The binder covers one face of a small MoaD/ThiS family protein from Lentisphaera. Aromatic and methionine side chains from the target's strands and loops form the middle of this face, with charged residues at the edges and the C-terminal tail alongside. The binder, a 93-residue minibinder, lays its first two helices across it.

Target sequence: MAHKVKLWGQLKHIAGEEYVEVSGAKTVKELVFHLAEQKTEISEMLLVDGQPNPSILVFVNDNQHLWENPTELQESDAITLMSPIAGG

Starting binder: SEKFERLLRKGRAMVASYKKLFATPGNFDKYIGSFRDNLQSYAKDMAEALDLDKDEVLDIANDVVDKMINEGMSVEAAFKEFIDRVKTLAGLN

Here is the predicted structure of the unmutated complex.
């Protein structure tokens, strides 16, 4: 199962792409880990101490993902990521 | 429309994050460029959702950020003005 992840702002600029395809993620947490592996240039923005950076806003079908209430991703889910802070 | 309402909630989540961030002295100067970049991405999504000219919506985004910088407009007031002007452009109000 693959998702085309839309990047906003500084994530987009540093990654050099608006969309990054991420395969094999069943949860937002897995998706963030896979994205950080694929786009090492934004890894330090996406991860803090080896875990998803809580400052990153993640949207699933334009609804904000809540880390305390994770849901399983569906094949058709549209994912957007943004960071309010410029790299680190 | 449902797409527009979802984008409004998304934009409000972004604004809430920046309102909190800008409350710390010095963070405005440090992160206003990041806000501009994220608002521009949001503006492109809004233009697509409302079938509007992308450059016109981007111009509105840059105008409200300039007001934040030059006139001290709050992030909440800037977002409200952005939405109001986008609605006018779309014929929604």
């Amino acid at each position: 199962m693959a998702h085309k992840v839309k990047l906003w702002g500084q994530l987009k600029h540093i990654a050099g792409e608006e969309y990054v395809e991420v395969s094999g993620a069943k949860t937002v947490k897995e998706l963030v880990f896979h994205l950080a592996e694929q786009k090492t240039e934004i890894s330090e923005m996406l991860l803090v101490d080896g875990q998803p950076n809580p400052s990153i806003l993640v949207f699933v079908n334009d609804n904000q993902h809540l880390w305390e209430n994770p849901t399983e991703l569906q094949e058709s889910d549209a994912i957007t990521l943004m960071s309010p802070i410029a790299g680190g | 429309s449902e797409k527009f309402e979802r984008l409004l909630r998304k934009g409000r989540a972004m604004v809430a994050s920046y309102k909190k961030l800008f409350a710390t002295p010095g963070n405005f100067d440090k992160y206003i460029g990041s806000f501009r970049d994220n608002l521009q991405s949001y503006a492109k999504d809004m233009a697509e959702a409302l079938d509007l000219d992308k450059d016109e919506v981007l111009d509105i985004a840059n105008d409200v950020v300039d007001k934040m910088i030059n006139e001290g407009m709050s992030v909440e007031a800037a977002f409200k003005e952005f939405i109001d002007r986008v609605k006018t452009l779309a014929g929604l109000n």

Binder helix 1 runs from target D62 past F59 and M82 to P84 and I85. Helix 2 follows the target's tail and the loop carrying W8 and G9.

All structures and effects here are computed by comparing predicted complexes, and none is measured. Each design makes substitutions in the incumbent, the best binder so far, and is judged against it.

## Design 1: Y31M and N38E

Problem: How would Y31M with N38E change the interaction with the target?

Solution: It is predicted to weaken it greatly. In helix 2, Y31 rests on target I85, while N38 touches target M82 and hydrogen bonds to the backbone of G9 and S83. The variant has no reliable placement. Burying a longer, charged glutamate against backbone may be costly, but the two substitutions cannot be separated.

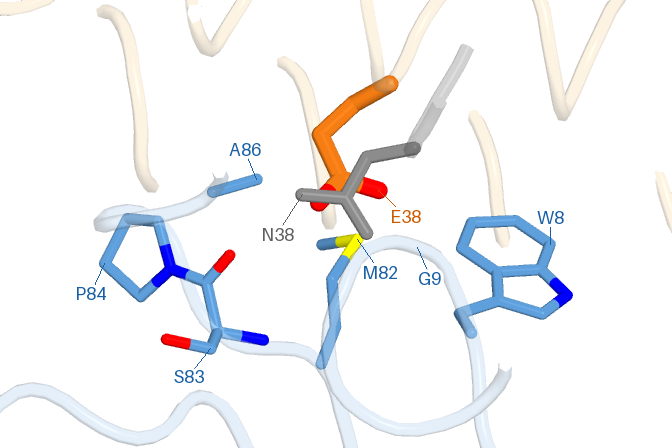
N38E near target W8, G9, M82 and S83, with the old side chain gray, the new one orange and target residues blue. In every panel, a dashed line is a polar contact in that particular model; some don't hold up in repeat predictions, and the text doesn't count them.

## Design 2: D37Y

Problem: Will the target be bound less tightly after D37Y?

Solution: Yes, less tightly, the prediction says. D37 in helix 2 lies against target G9 and H13 and hydrogen bonds to Q10. Tyrosine touches G9 and Q10 but gives up that bond and the H13 contact, and binder R9 loses its bond to target N63. A small polar group seems to suit this spot better.

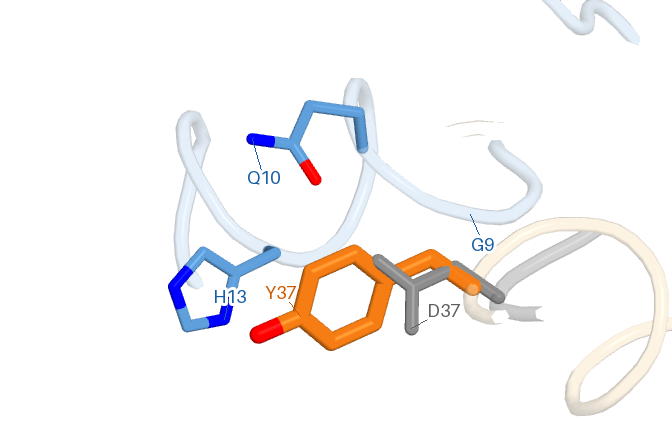
D37Y beside target G9, Q10 and H13.

## Design 3: A13V and L21K

Problem: Following A13V and L21K, how does the binder compare with the incumbent?

Solution: It is predicted to bind worse. In helix 1, V13 keeps alanine's contact with target F59 and adds Q64, but K21 largely abandons leucine's hydrophobic seat on target P84 and I85. Binder Y18 and S34 lose their hydrogen bonds to the P84 backbone, which suggests a shifted tail, despite new packing on target A86.

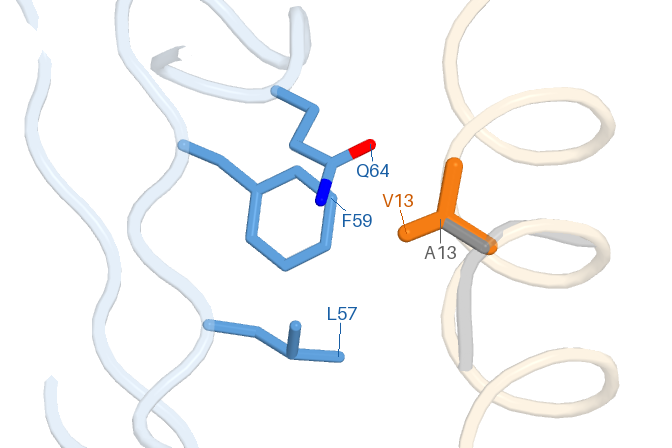
A13V among target L57, F59 and Q64.

## Design 4: R6M

Problem: What consequence does R6M have for binding?

Solution: Predicted binding becomes weaker. R6 in helix 1 both leans on target D62 and forms a salt bridge with it. Methionine preserves only the packing, so the positive charge appears to be what matters.

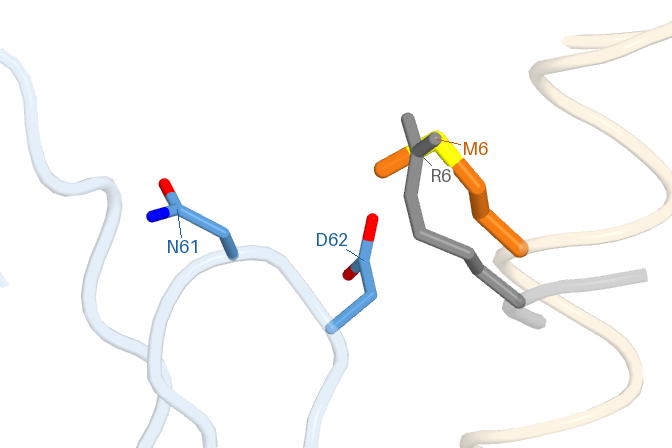
R6M next to target N61 and D62.

## Design 5: Y31R and Y42R

Problem: How would Y31R with Y42R change the interaction?

Solution: It would weaken it sharply in the model. These helix 2 tyrosines lie against target I85 and W8, respectively, and with arginines no dependable complex emerges. Charged groups may be poor partners for such nonpolar surfaces, though either substitution could be responsible.

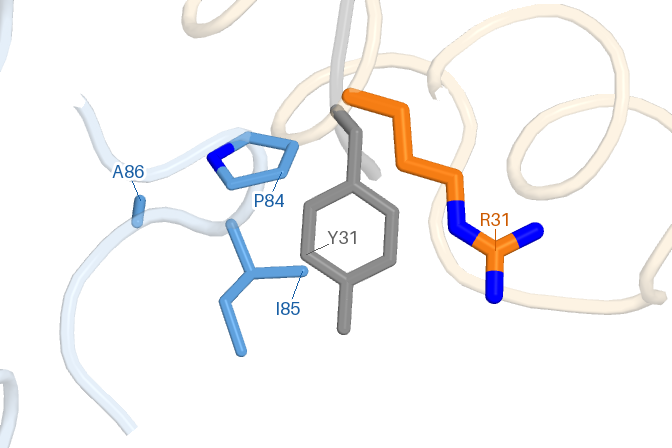
Y31R laid onto the earlier design's pose, near target P84, I85 and A86.

## Design 6: R6Y, K10P and Y18L

Problem: Will the target be bound less tightly after R6Y, K10P and Y18L?

Solution: Yes, far less tightly by prediction. R6 and K10 form salt bridges with target D62, K10 also touches target W8, F59 and T80, and Y18 hydrogen bonds to the target's P84 backbone. The replacements can supply neither the charges nor the hydroxyl, and proline may distort helix 1. The model cannot place this variant with confidence.

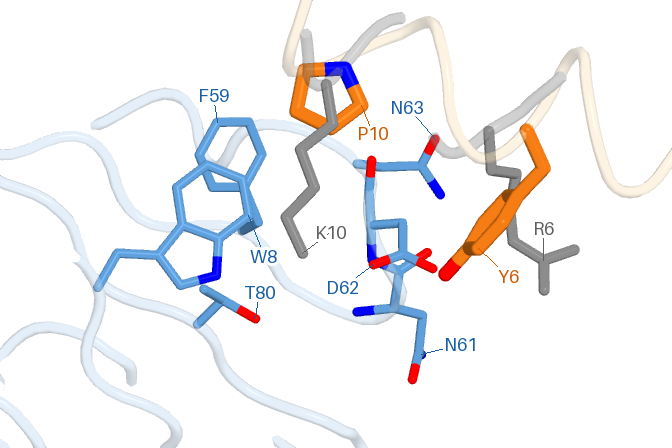
K10P and R6Y laid onto the earlier design's pose, near target W8, F59, D62 and T80.

## Design 7: K3R and D45Q

Problem: Following K3R and D45Q, how does the binder compare with the incumbent?

Solution: It is expected to bind much worse. K3 in helix 1 pairs with target D62, while D45 in helix 2 forms a salt bridge with target K6 and a hydrogen bond with W8. The new arrangement is uncertain. Arginine keeps its predecessor's charge and glutamine does not, making D45Q the likelier cause.

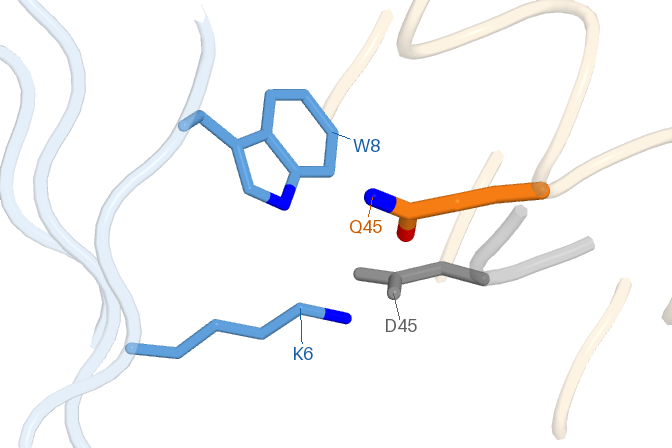
D45Q beside target K6 and W8.

## Design 8: S17G and D45T

Problem: What consequence do S17G and D45T have for binding?

Solution: Modelled binding becomes much weaker, with no trustworthy pose. S17 only grazes target L57 and P84, though glycine could loosen helix 1. Threonine, like glutamine, removes the charge facing target K6. Both results point to D45, although neither isolates it.

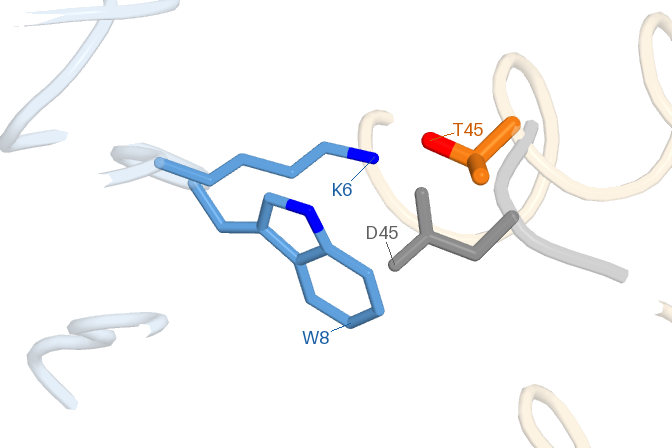
D45T beside target K6 and W8.

## Design 9: N38V and Y42F

Problem: How would N38V with Y42F change the interaction?

Solution: It is predicted to weaken it. F42 stays on target W8, and V38 now touches W8 too, but valine cannot make asparagine's hydrogen bonds to the target backbone. Binder R6 also loses its salt bridge to target D62, while binder D37 gains one with target K12. The missing amide is a plausible cause.

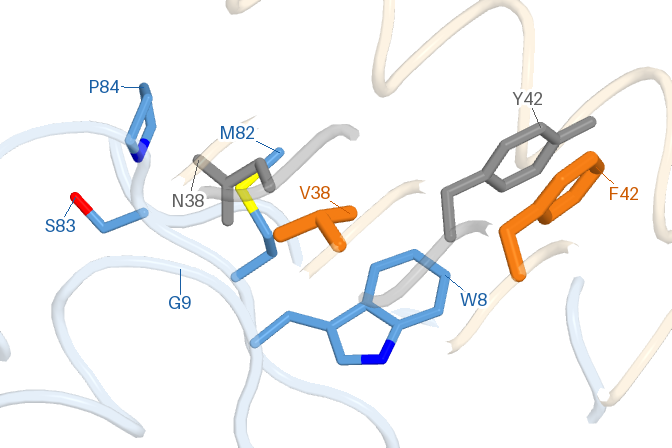
N38V and Y42F near target W8, G9, M82 and S83.

## Design 10: S17H, T24K and S74P

Problem: Will the target be bound less tightly after S17H, T24K and S74P?

Solution: Yes, the model has it bound less tightly. Histidine fills out serine's faint contact with target L57 and P84, yet binder L21 comes off target I85, perhaps nudged by the larger neighbour. Binder positions 24 and 74 sit in loops without lasting target contact, and indirect effects from them remain possible.

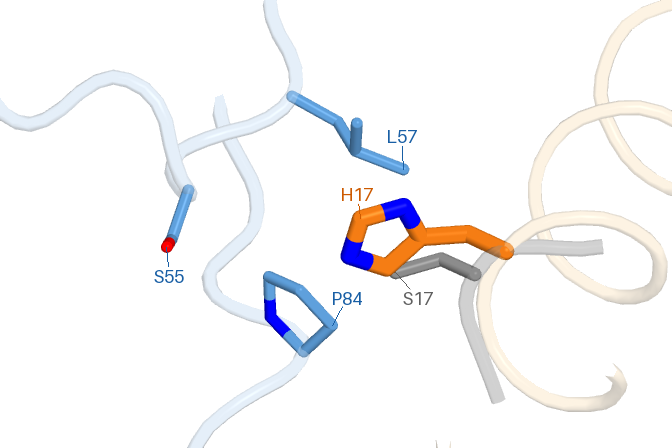
S17H near target S55, L57 and P84.

## Design 11: K10E and N38H

Problem: Following K10E and N38H, how does the binder compare with the incumbent?

Solution: It is predicted to bind far worse, and its position is unresolved. K10E puts a negative charge where lysine paired with target D62, inviting repulsion. N38H puts a ring where a compact amide bonded to the target backbone. Either could be disruptive.

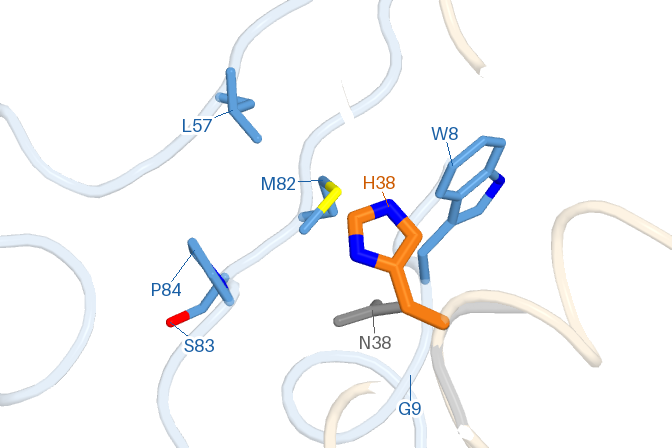
N38H laid onto the earlier design's pose, near target W8, G9, M82 and S83.

## Design 12: K3L and R9E

Problem: What consequence do K3L and R9E have for binding?

Solution: Essentially none; predicted binding is about the same, and the incumbent stays. Helix 1 gives up the K3 salt bridge to target D62 and the R9 hydrogen bond to target N63. Both seem dispensable, perhaps because binder R6 and K10 still serve D62.

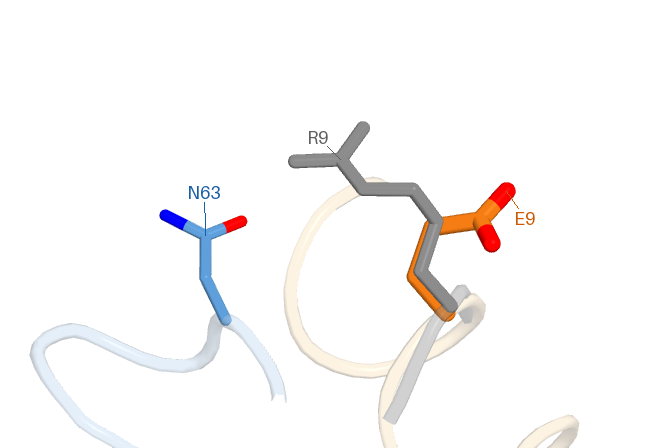
R9E near target N63.

## Design 13: Y18F, S41W and Y42M

Problem: How would Y18F, S41W and Y42M change the interaction?

Solution: They would weaken it greatly, by the model's estimate. Y18F removes the hydroxyl that bonds to the target's P84 backbone. S41 nestles against target W8 and bonds to the G9 backbone, where tryptophan may not fit, and Y42M takes an aromatic partner from W8. With no credible pose, these explanations remain tentative.

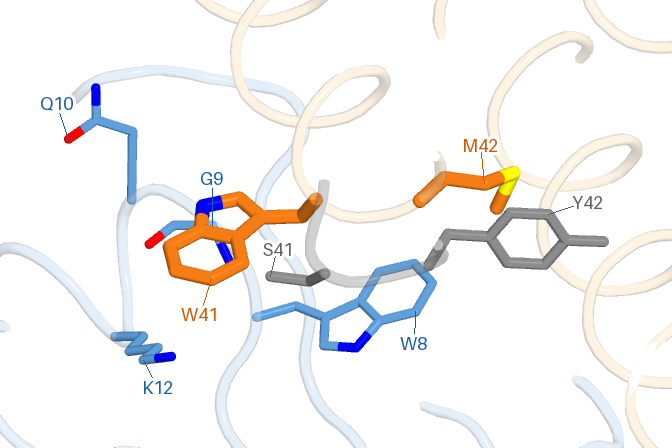
S41W and Y42M near target W8, G9, Q10 and K12.

## Design 14: Y31D

Problem: Will the target be bound less tightly after Y31D?

Solution: No, it is predicted to be bound more tightly, and this design becomes the incumbent. Aspartate drops tyrosine's packing on target I85 and makes no stable contact of its own, while binder S17 settles against target P84. A shorter side chain may give the tail room, but the contacts do not clearly explain the gain.

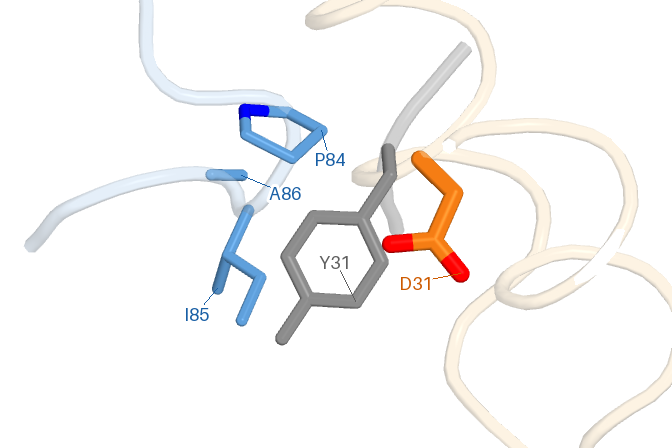
Y31D near target P84, I85 and A86.

## Design 15: S17A and T24I

Problem: Following S17A and T24I, how does the binder compare with the incumbent?

Solution: It is predicted to bind better, and both substitutions carry forward. A17 keeps serine's contact with target L57 but leaves P84, and loop residue 24 stays clear of the target. Binder D31 and S34 gain hydrogen bonds to the backbone of target A86 and S83, respectively. Small, helix-favoring alanine may help the fit, though I24 could contribute.

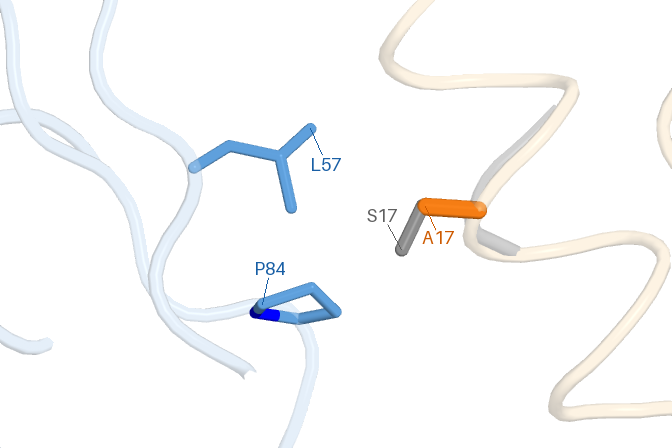
S17A beside target L57 and P84.

## Design 16: Y42F and K44E

Problem: What consequence do Y42F and K44E have for binding?

Solution: Predicted binding becomes stronger, giving a new incumbent. K44 in helix 2 sat near the like-charged target K12. Glutamate forms a salt bridge there, despite nearby target E18, and binder S41 gains a hydrogen bond to K12. F42 keeps a ring on target W8. The charge reversal is the likelier source, but it is not tested alone.

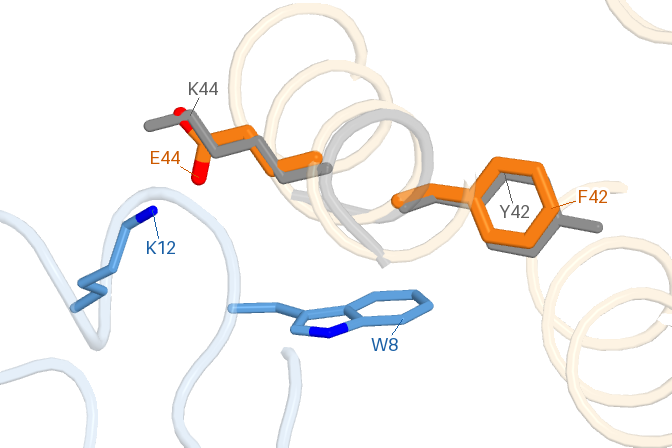
K44E and Y42F with target W8 and K12.

## Design 17: L7Q, L39F and K80R

Problem: How would L7Q, L39F and K80R change the interaction?

Solution: They are predicted to strengthen it, and all three join the incumbent. Q7 in helix 1 just brushes target D62, while F39 in helix 2 and R80 in helix 4, like their predecessors, make no sustained target contact. Binder D45 gains packing on target W8, and binder K10 lets go of target T80. These shifts leave the improvement largely unexplained.

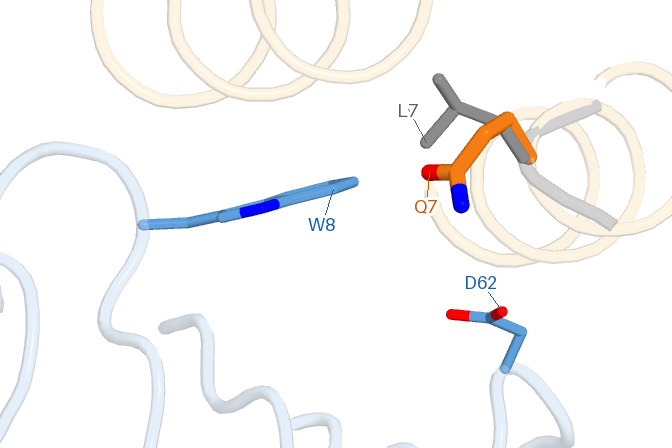
L7Q near target W8 and D62.

## Design 18: L21R and F42I

Problem: Will the target be bound less tightly after L21R and F42I?

Solution: Yes, much less tightly in the prediction. R21 still lies on target P84 and I85, and I42 on target W8. However, binder M14 loses W8, and binder S34 and S41 lose their hydrogen bonds to target S83 and K12. A charge on the nonpolar tail, or the missing ring, may unsettle neighbouring contacts.

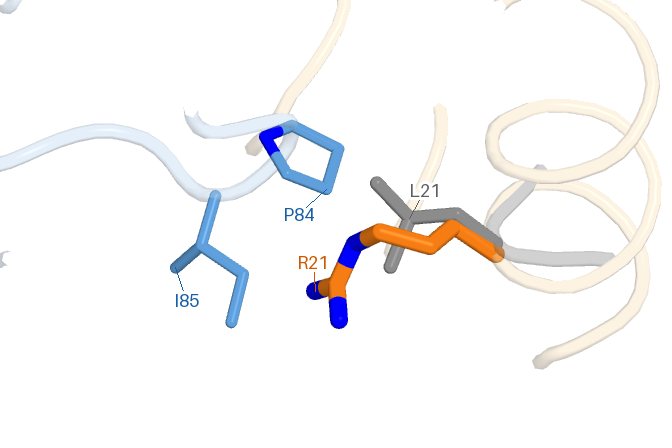
L21R against target P84 and I85.

## What this target wants

The best binder overall is design 17, which carries L7Q, S17A, T24I, Y31D, L39F, Y42F, K44E and K80R. Its interface is confidently modelled, and it is predicted to bind far better than the starting design.

Final binder: SEKFERQLRKGRAMVAAYKKLFAIPGNFDKDIGSFRDNFQSFAEDMAEALDLDKDEVLDIANDVVDKMINEGMSVEAAFREFIDRVKTLAGLN

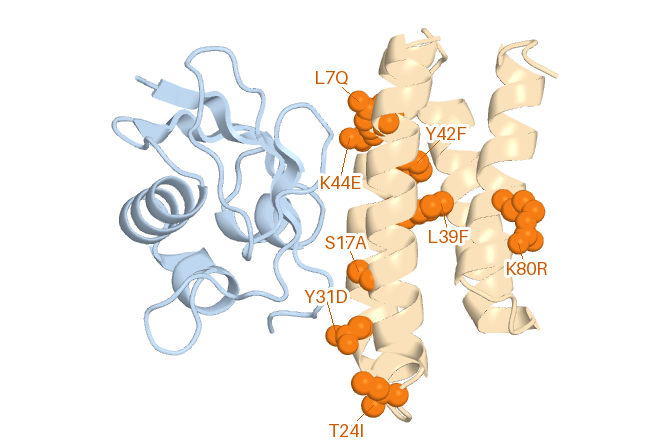
The final complex, with the target pale blue, the binder pale orange and side chains that differ from the start as orange spheres.

The predictions favor a nonpolar centre. Binder A13 and A17 meet target F59 and L57, M14 spans target W8 and M82, F42 lays a ring on W8, and L21 covers target P84 and I85. Around these, binder Y18, D31, S34, N38 and S41 offer polar groups to the backbone of the target's tail and G9, while D37 sits against that glycine.

At the edges, they favor complementary charge: positive binder R6 and K10 toward target D62, and negative binder E44 and D45 toward target K12 and K6. Binder K3 and R9 appear more negotiable.

The predictions disfavor removing the charge at binder position 6 or putting tyrosine at 37. With less certainty, because these substitutions come in groups, they argue against neutralizing D45, replacing K10, Y18 or N38, adding bulk at 17 or 41, placing a positive charge at 21, and losing the aromatic ring at 42.